The target is the ribonuclease P protein component from Bacillota.

Target sequence: MRMVNDMKYKDFETLRSNQEFKKVYNNKKSFANKNLIMYISENGTDTKRLGVSVSKKVGNSIVRHRLARLIREAFRLSTDCIPDGYDYVVVARASLKDKGFFETKESMIHLLKLHKLYKQD

Starting minibinder sequence: QEEEIRRFQRYFSLANYLARRGEDRLAERVLRYFVRRHPEYLDVFEFFVAHVILGGGEPDEVQ

In silico complex, binder last:
């Protein structure tokens, strides 16, 4: 018997290499809003992967790691609403610097809806 | 604000489309035109040039 809640927020992989990020950017499919940029690319698998980018111009290392955590947590906690089969690169914009989790999650959901990938139910 | 985002999306989509077709200088000019009038999007322009047009460098931050 499998516990439903044990895996619902951890079923995604991480993009790590520059080549993996470049592949997603080179698909050129993107939307941006006030706080985030999101690029997507079909990955030909039954998994989903997340890459996170935060520019050194947004803040120091502490700020950048905080923002990266917010983005990863928003993605992780929303994973039931985010389709498999895509790579997602999420870029923090400067205005996210002083925002928290709810703003990050709202911004992410908004971009997923623009991409027509957000599953609401 | 949604009108501004919608206008931005048109310019950003066009810039990405042009870059996909190899029209890198035109893509840059299209997005620069918008950003001159809306400097709060300068960070998007800098990202686009560095990572989408030039395709160079390491990711700006953690995986």
């Amino acid at each position: 018997m499998r516990m439903v809640n044990d895996m619902k927020y951890k079923d995604f992989e991480t993009l790590r290499s520059n080549q993996e990020f470049k592949k997603v950017y080179n698909n050129k499919k993107s939307f941006a809003n006030k706080n985030l940029i999101m690029y997507i690319s079909e990955n030909g698998t039954d998994t989903k992967r997340l890459g996170v980018s935060v520019s050194k111009k947004v803040g120091n290392s502490i700020v950048r790691h905080r923002l990266a955590r917010l983005i990863r947590e928003a993605f992780r906690l929303s994973t039931d609403c985010i389709p498999d089969g895509y790579d997602y690169v999420v870029v923090a914009r400067a205005s996210l610097k002083d925002k928290g989790f709810f703003e990050t999650k709202e911004s992410m959901i908004h971009l997923l809806k623009l991409h027509k990938l957000y599953k609401q139910d | 604000q949604e009108e501004e985002i919608r206008r931005f999306q048109r310019y950003f989509s066009l810039a990405n489309y042009l870059a996909r077709r190899g029209e890198d200088r035109l893509a840059e000019r299209v997005l620069r035109y918008f950003v001159r009038r809306h400097p709060e999007y300068l960070d998007v322009f800098e990202f686009f040039v560095a990572h989408v047009i030039l395709g160079g460098g390491e990711p700006d931050e953690v995986q």

All structures and outcomes here are computed predictions, and none has been measured in an experiment.

Is R20N, which replaces a first-helix arginine of the binder that rests against target K28, a neutral change as far as binding goes? No, it is predicted to be detrimental, so the starting sequence remains the template, the best design so far and the basis for the next. The variant cannot be placed reliably on the target, but asparagine may be too short to lie along the lysine.

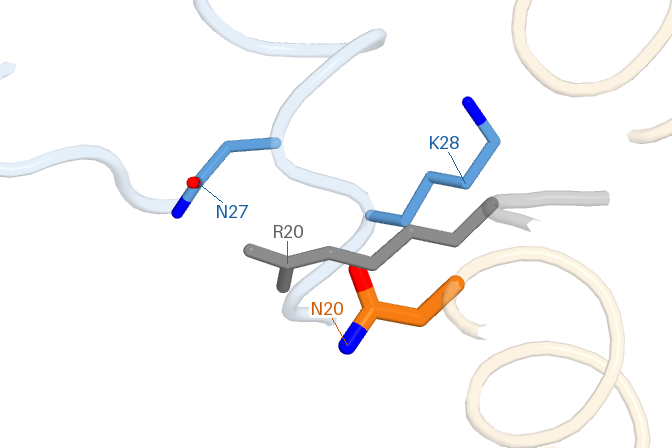
R20N is shown with the old side chain in gray, the new one in orange, and target N27 and K28 in blue. The close-ups each come from a single predicted structure, whose polar contacts are dashed; only those that persist from model to model count as bonds in the text.

Binder E46, in the third helix, forms a salt bridge with target K57, while D60, in the binder's tail, touches target S55. Would E46P/D60G bind less well than the template? Yes, it is expected to bind far less well, and its position on the target is uncertain. Proline removes the charge and may distort the helix, while glycine may loosen the tail, but their effects cannot be separated.

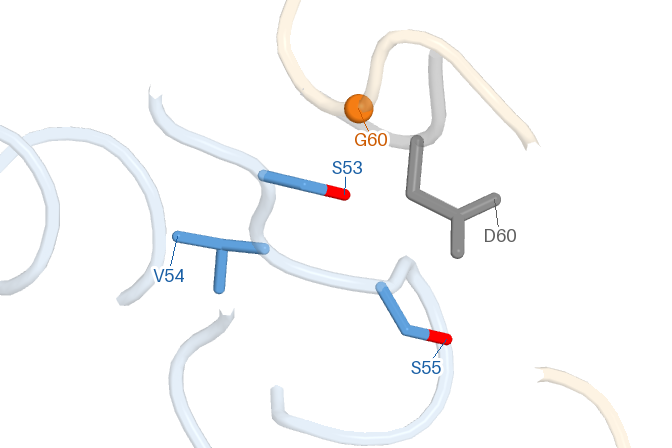
D60G is shown beside target S53, V54 and S55.

Binder I5, in the first helix, only grazes target A32 and H110. Does I5Y show enhanced affinity over the template? No, its predicted affinity is comparable, and I5 stays. The tyrosine hydrogen-bonds to the backbone of target A32 and lies against N33 and H110. These added contacts do not explain why nothing is gained.

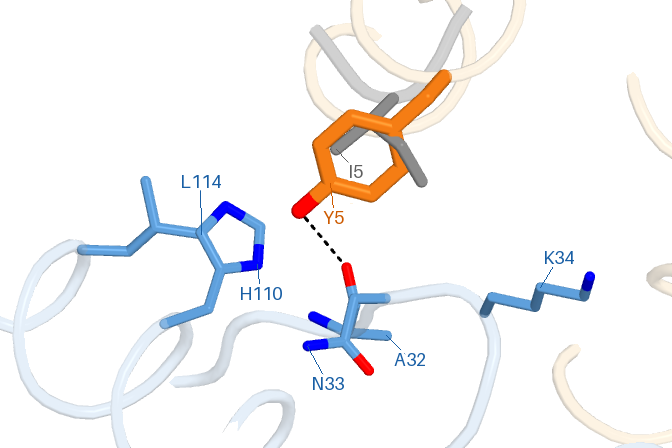
I5Y is shown with target A32, N33 and H110.

Binder R20 leans on target K28, whereas E58 in the tail has no lasting partner. By your best estimate, does R20E/E58T strengthen, weaken or preserve binding? It weakens binding, by the computed estimate, and no dependable arrangement emerges. Glutamate might seem suited to a lysine, yet both replacements of R20 fare worse. Arginine's long reach may matter more than charge, although E58T could share the blame.

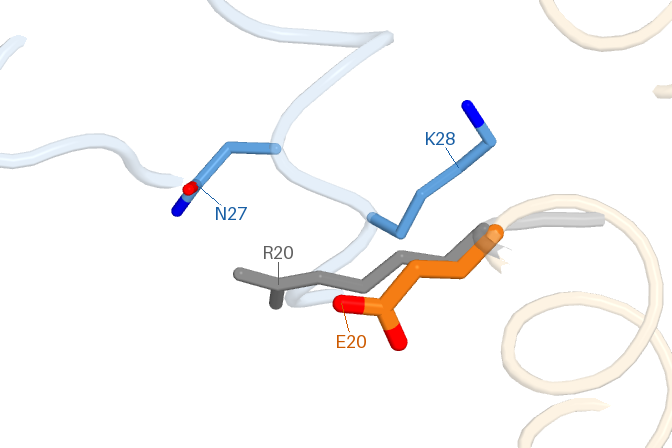
R20E is shown near target N27 and K28.

Binder V44, in the third helix, sits against target I37 and R93, and E61 in the tail brushes target V52, S53, V54 and R64. What is the impact of V44S/E61D on binding strength? Predicted strength decreases, and the new contacts are uncertain. A small polar serine probably covers target I37 less well than valine, though the shorter acid at position 61 may also contribute.

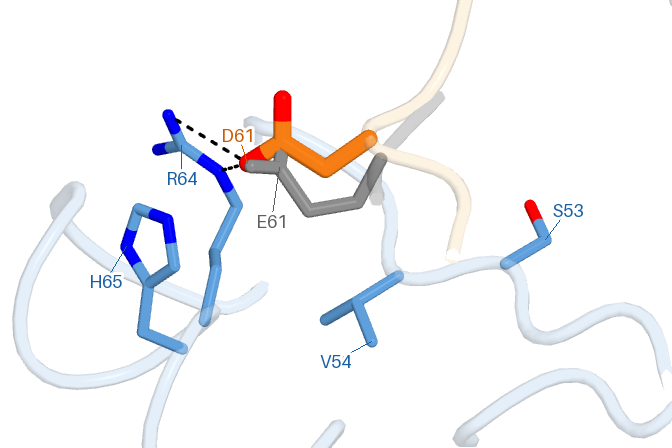
E61D is shown with target S53, V54, R64 and H65.

Binder D43, in the third helix, lies against target R93, forms a salt bridge with it and hydrogen-bonds to the backbone of target A94. Is D43W neutral for binding? No, it is predicted to be highly detrimental. No trustworthy complex results, but a bulky, uncharged tryptophan cannot keep the salt bridge, which likely explains much of the loss.

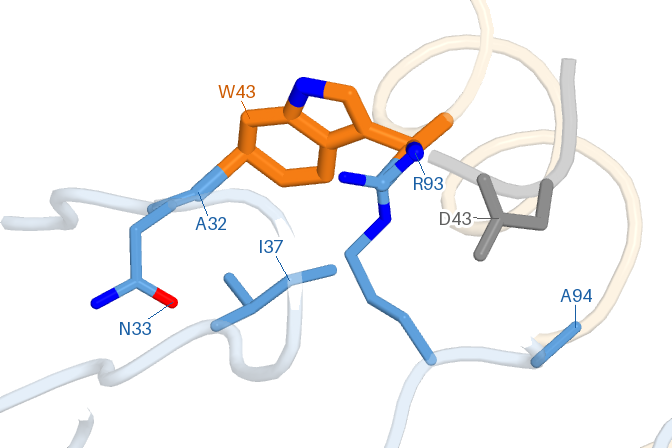
D43W is shown among target I37, R93 and A94.

Binder V44 contacts target I37 and R93, while the terminal Q63 rests on target R16, hydrogen-bonds to its backbone and uses its own backbone to bond to target R72. Would V44Q/Q63W bind less well than the template? Yes, far less well by prediction, with no clear placement. Glutamine may be too polar beside target I37, or tryptophan may disrupt the bonding at the tail's end, or both.

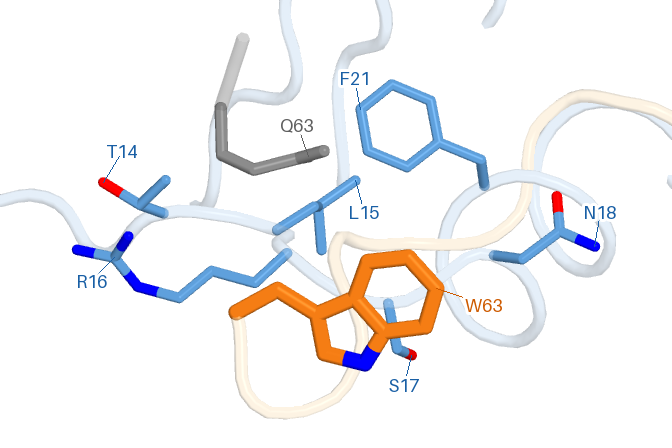
Q63W, laid onto the template's pose, is shown near target L15, R16 and S17.

Binder A19, in the first helix, touches target K28, and binder D60 touches target S55. Does A19D/D60L show enhanced affinity over the template? No, its computed affinity is greatly diminished, and its contacts cannot be assigned. Aspartate favors a helix less than alanine does, and leucine may suit the polar surroundings of position 60 poorly. Either could be responsible.

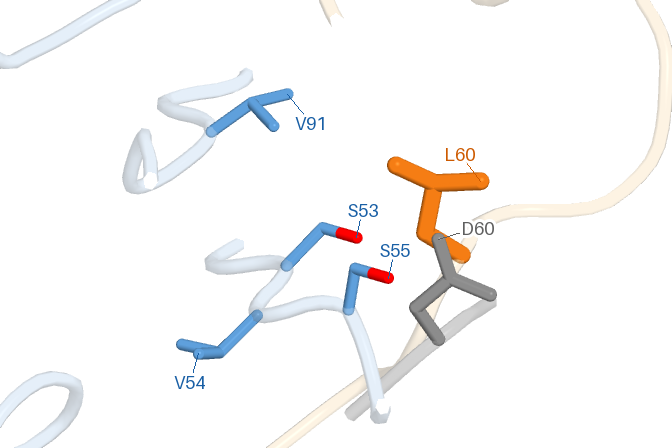
D60L is shown with target S53, V54, S55 and V91.

In the binder's tail, D60 meets target S55, while E61 only skims target V52 through V54 and R64. Would you estimate that D60E/E61I strengthens, weakens or preserves binding? It weakens binding, by this prediction, so neither change is adopted. E60 now lies against target K56, and I61 against target F21. The latter pairing looks chemically reasonable, which tentatively points to the longer acid at position 60 as the cost.

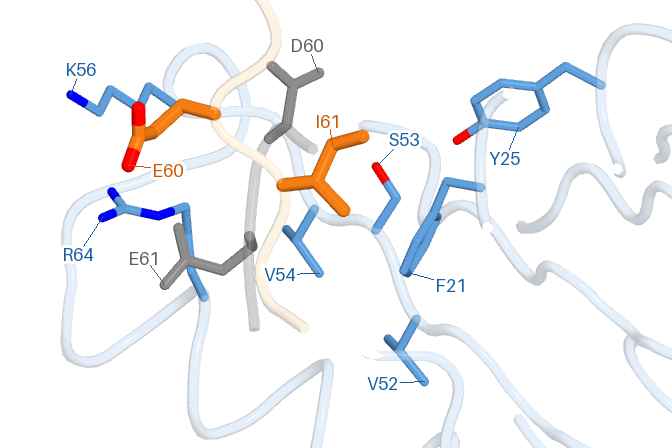
D60E/E61I is shown with target F21, S53, V54 and K56.

Binder Q9, in the first helix, lies against target F31 and hydrogen-bonds to the backbone of target A32. How does Q9L affect binding strength? Modelled strength falls sharply, and the binder's placement becomes doubtful. Leucine could still cover an aromatic ring, but its side chain cannot bond to the target strand, suggesting that this hydrogen bond matters.

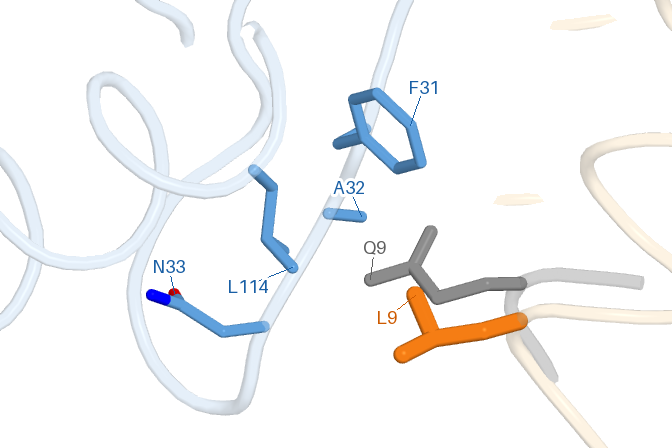
Q9L is shown beside target F31, A32 and L114.

Binder N16, also in the first helix, touches target K28 and Y39 and hydrogen-bonds to the tyrosine. Is N16F a neutral change for binding? No, it is computed to be detrimental. With no reliable structure the cause is uncertain, but phenylalanine may crowd a site suited to a small polar group.

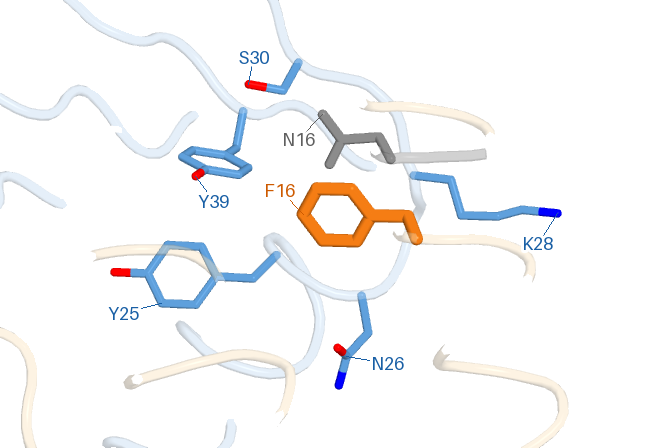
N16F is shown with target K28, S30 and Y39.

Binder Y41, in the loop before the third helix, rests on target R93. Would Y41R bind less well than the template? Yes, it is predicted to bind much less well, and it settles into no convincing position. Trading an aromatic face for a positive charge next to an arginine plausibly replaces packing with repulsion.

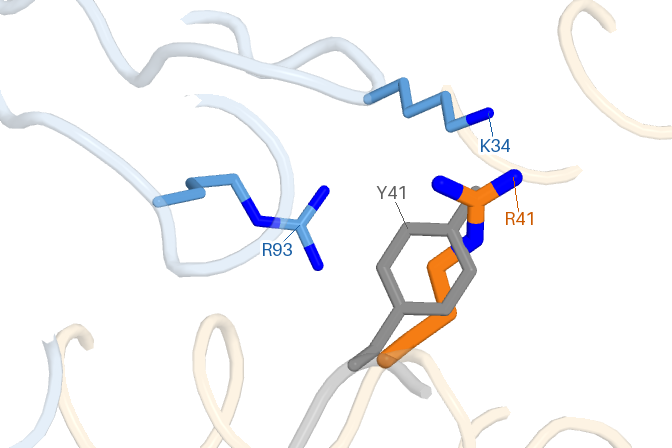
Y41R is shown near target K34 and R93.

Binder Y41 contacts target R93, and binder E61 hardly reaches the target around S53 and R64. Does Y41W/E61I show enhanced affinity over the template? Yes, predicted affinity is greatly enhanced, and this design becomes the template. W41 keeps target R93 and adds A32 and N33, while I61 meets target F21. Elsewhere, binder Q9 reaches target L114, binder V44 reaches target A32, and the backbone of binder D60 bonds to target S53. Binder F8 and F12 lose target A32 and I37, respectively, and binder N16 loses its hydrogen bond to target Y39. Broader nonpolar contact probably helps, but neither change is tested alone, and E61I also appears in the poorer D60E/E61I design.

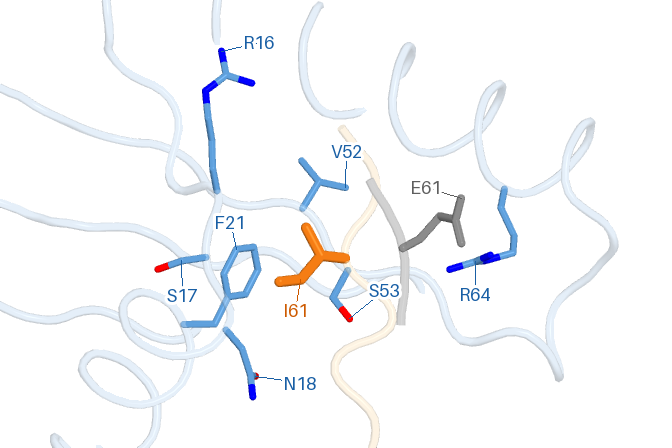
E61I is shown with target F21, V52, S53 and R64.

Binder D60 now lies along target V54 and S55, with its backbone hydrogen-bonded to target S53 and V54. What is your best estimate: does D60Q strengthen, weaken or preserve binding? It weakens binding greatly, by the computed estimate, so D60 stays. Glutamine retains the contacts with target S53 and S55 but loses those with V54. Every design replacing D60 fares worse, which suggests that a short acid helps align the tail with the target.

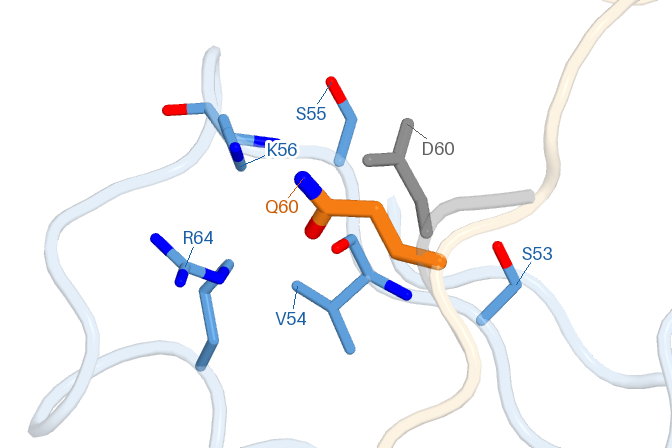
D60Q is shown beside target S53, V54 and S55.

Binder F12, in the first helix, covers target strand residues S30, F31 and A32. What impact does F12L have on binding strength? Predicted strength increases, and the change joins the template. Leucine touches only target F31, while binder N16 gains a hydrogen bond to target S30. The smaller side chain may let the helix settle more comfortably against the strand.

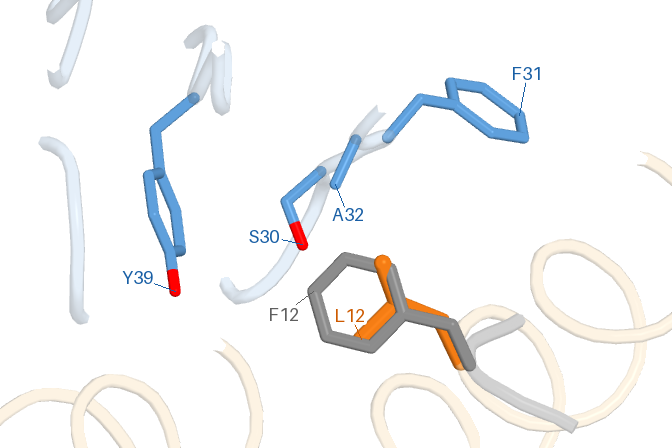
F12L is shown with target S30, F31, A32 and Y39.

Binder F47, in the third helix, nestles among target Y25, I37, Y39 and V91. Is F47H neutral as far as binding goes? No, it is predicted to be beneficial and is carried forward. Histidine keeps the same neighbors and adds a hydrogen bond to target Y39, although binder A19 loses touch with target K28. A polar ring probably suits this site because it can both fill the space and engage the tyrosine hydroxyl.

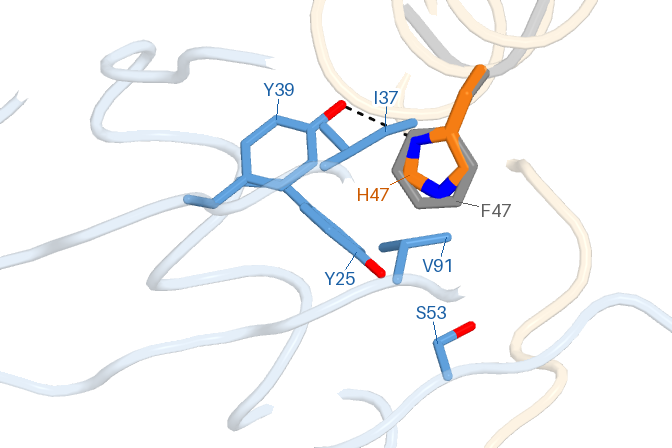
F47H is shown among target Y25, I37, Y39 and V91.

Binder P59, in the tail, touches target N18 and bonds through its backbone to target S53. Does P59M show enhanced affinity over the template? No, the modelled affinity is comparable, and proline stays. Methionine keeps those contacts and reaches target K22 and Y25, while binder I5 loses target N33. The extra packing may be offset by that loss or by a more flexible tail.

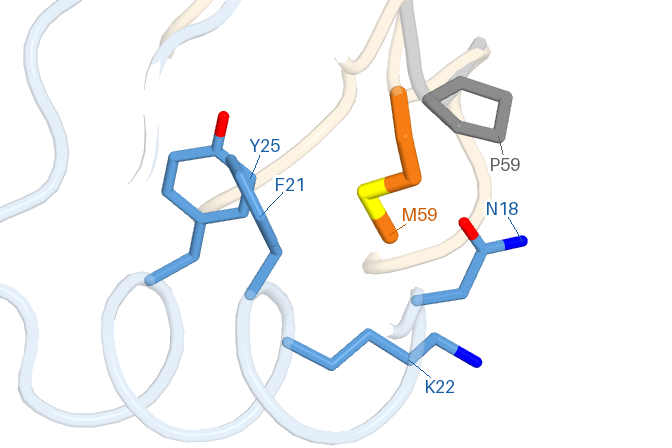
P59M is shown near target N18, F21, K22 and Y25.

The best design overall is F12L/Y41W/F47H/E61I, which has a confidently modelled interface and is predicted to bind far better than the starting minibinder.

Its sequence: QEEEIRRFQRYLSLANYLARRGEDRLAERVLRYFVRRHPEWLDVFEHFVAHVILGGGEPDIVQ

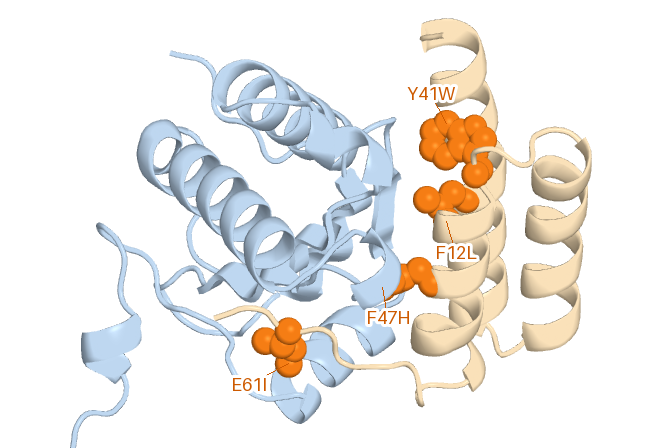
The final complex is shown with the target in pale blue, the binder in pale orange and the side chains of F12L/Y41W/F47H/E61I as orange spheres.

The predictions favor a binder that covers this target's strands with closely fitting side chains and well-placed polar groups. In the binder's first helix, that means glutamine at 9 to bond to the backbone of target A32, leucine over phenylalanine at 12, a small polar asparagine at 16 and a long arginine at 20 beside target K28. Around target R93, they favor an aromatic ring at binder position 41, an acid at 43 and probably a compact nonpolar residue at 44. Histidine at 47 suits the site lined by target Y25 and Y39.

In the tail, the favored design keeps D60 against target V54 and Q63 against target R16, with I61 on target F21, though the benefit of I61 appears only together with W41. The predictions argue against a positive charge at 41, bulky rings at 16 or 43, replacement of D60 and, less certainly, proline within the third helix. Larger side chains that simply add contacts, as at positions 5 and 59, bring no expected gain.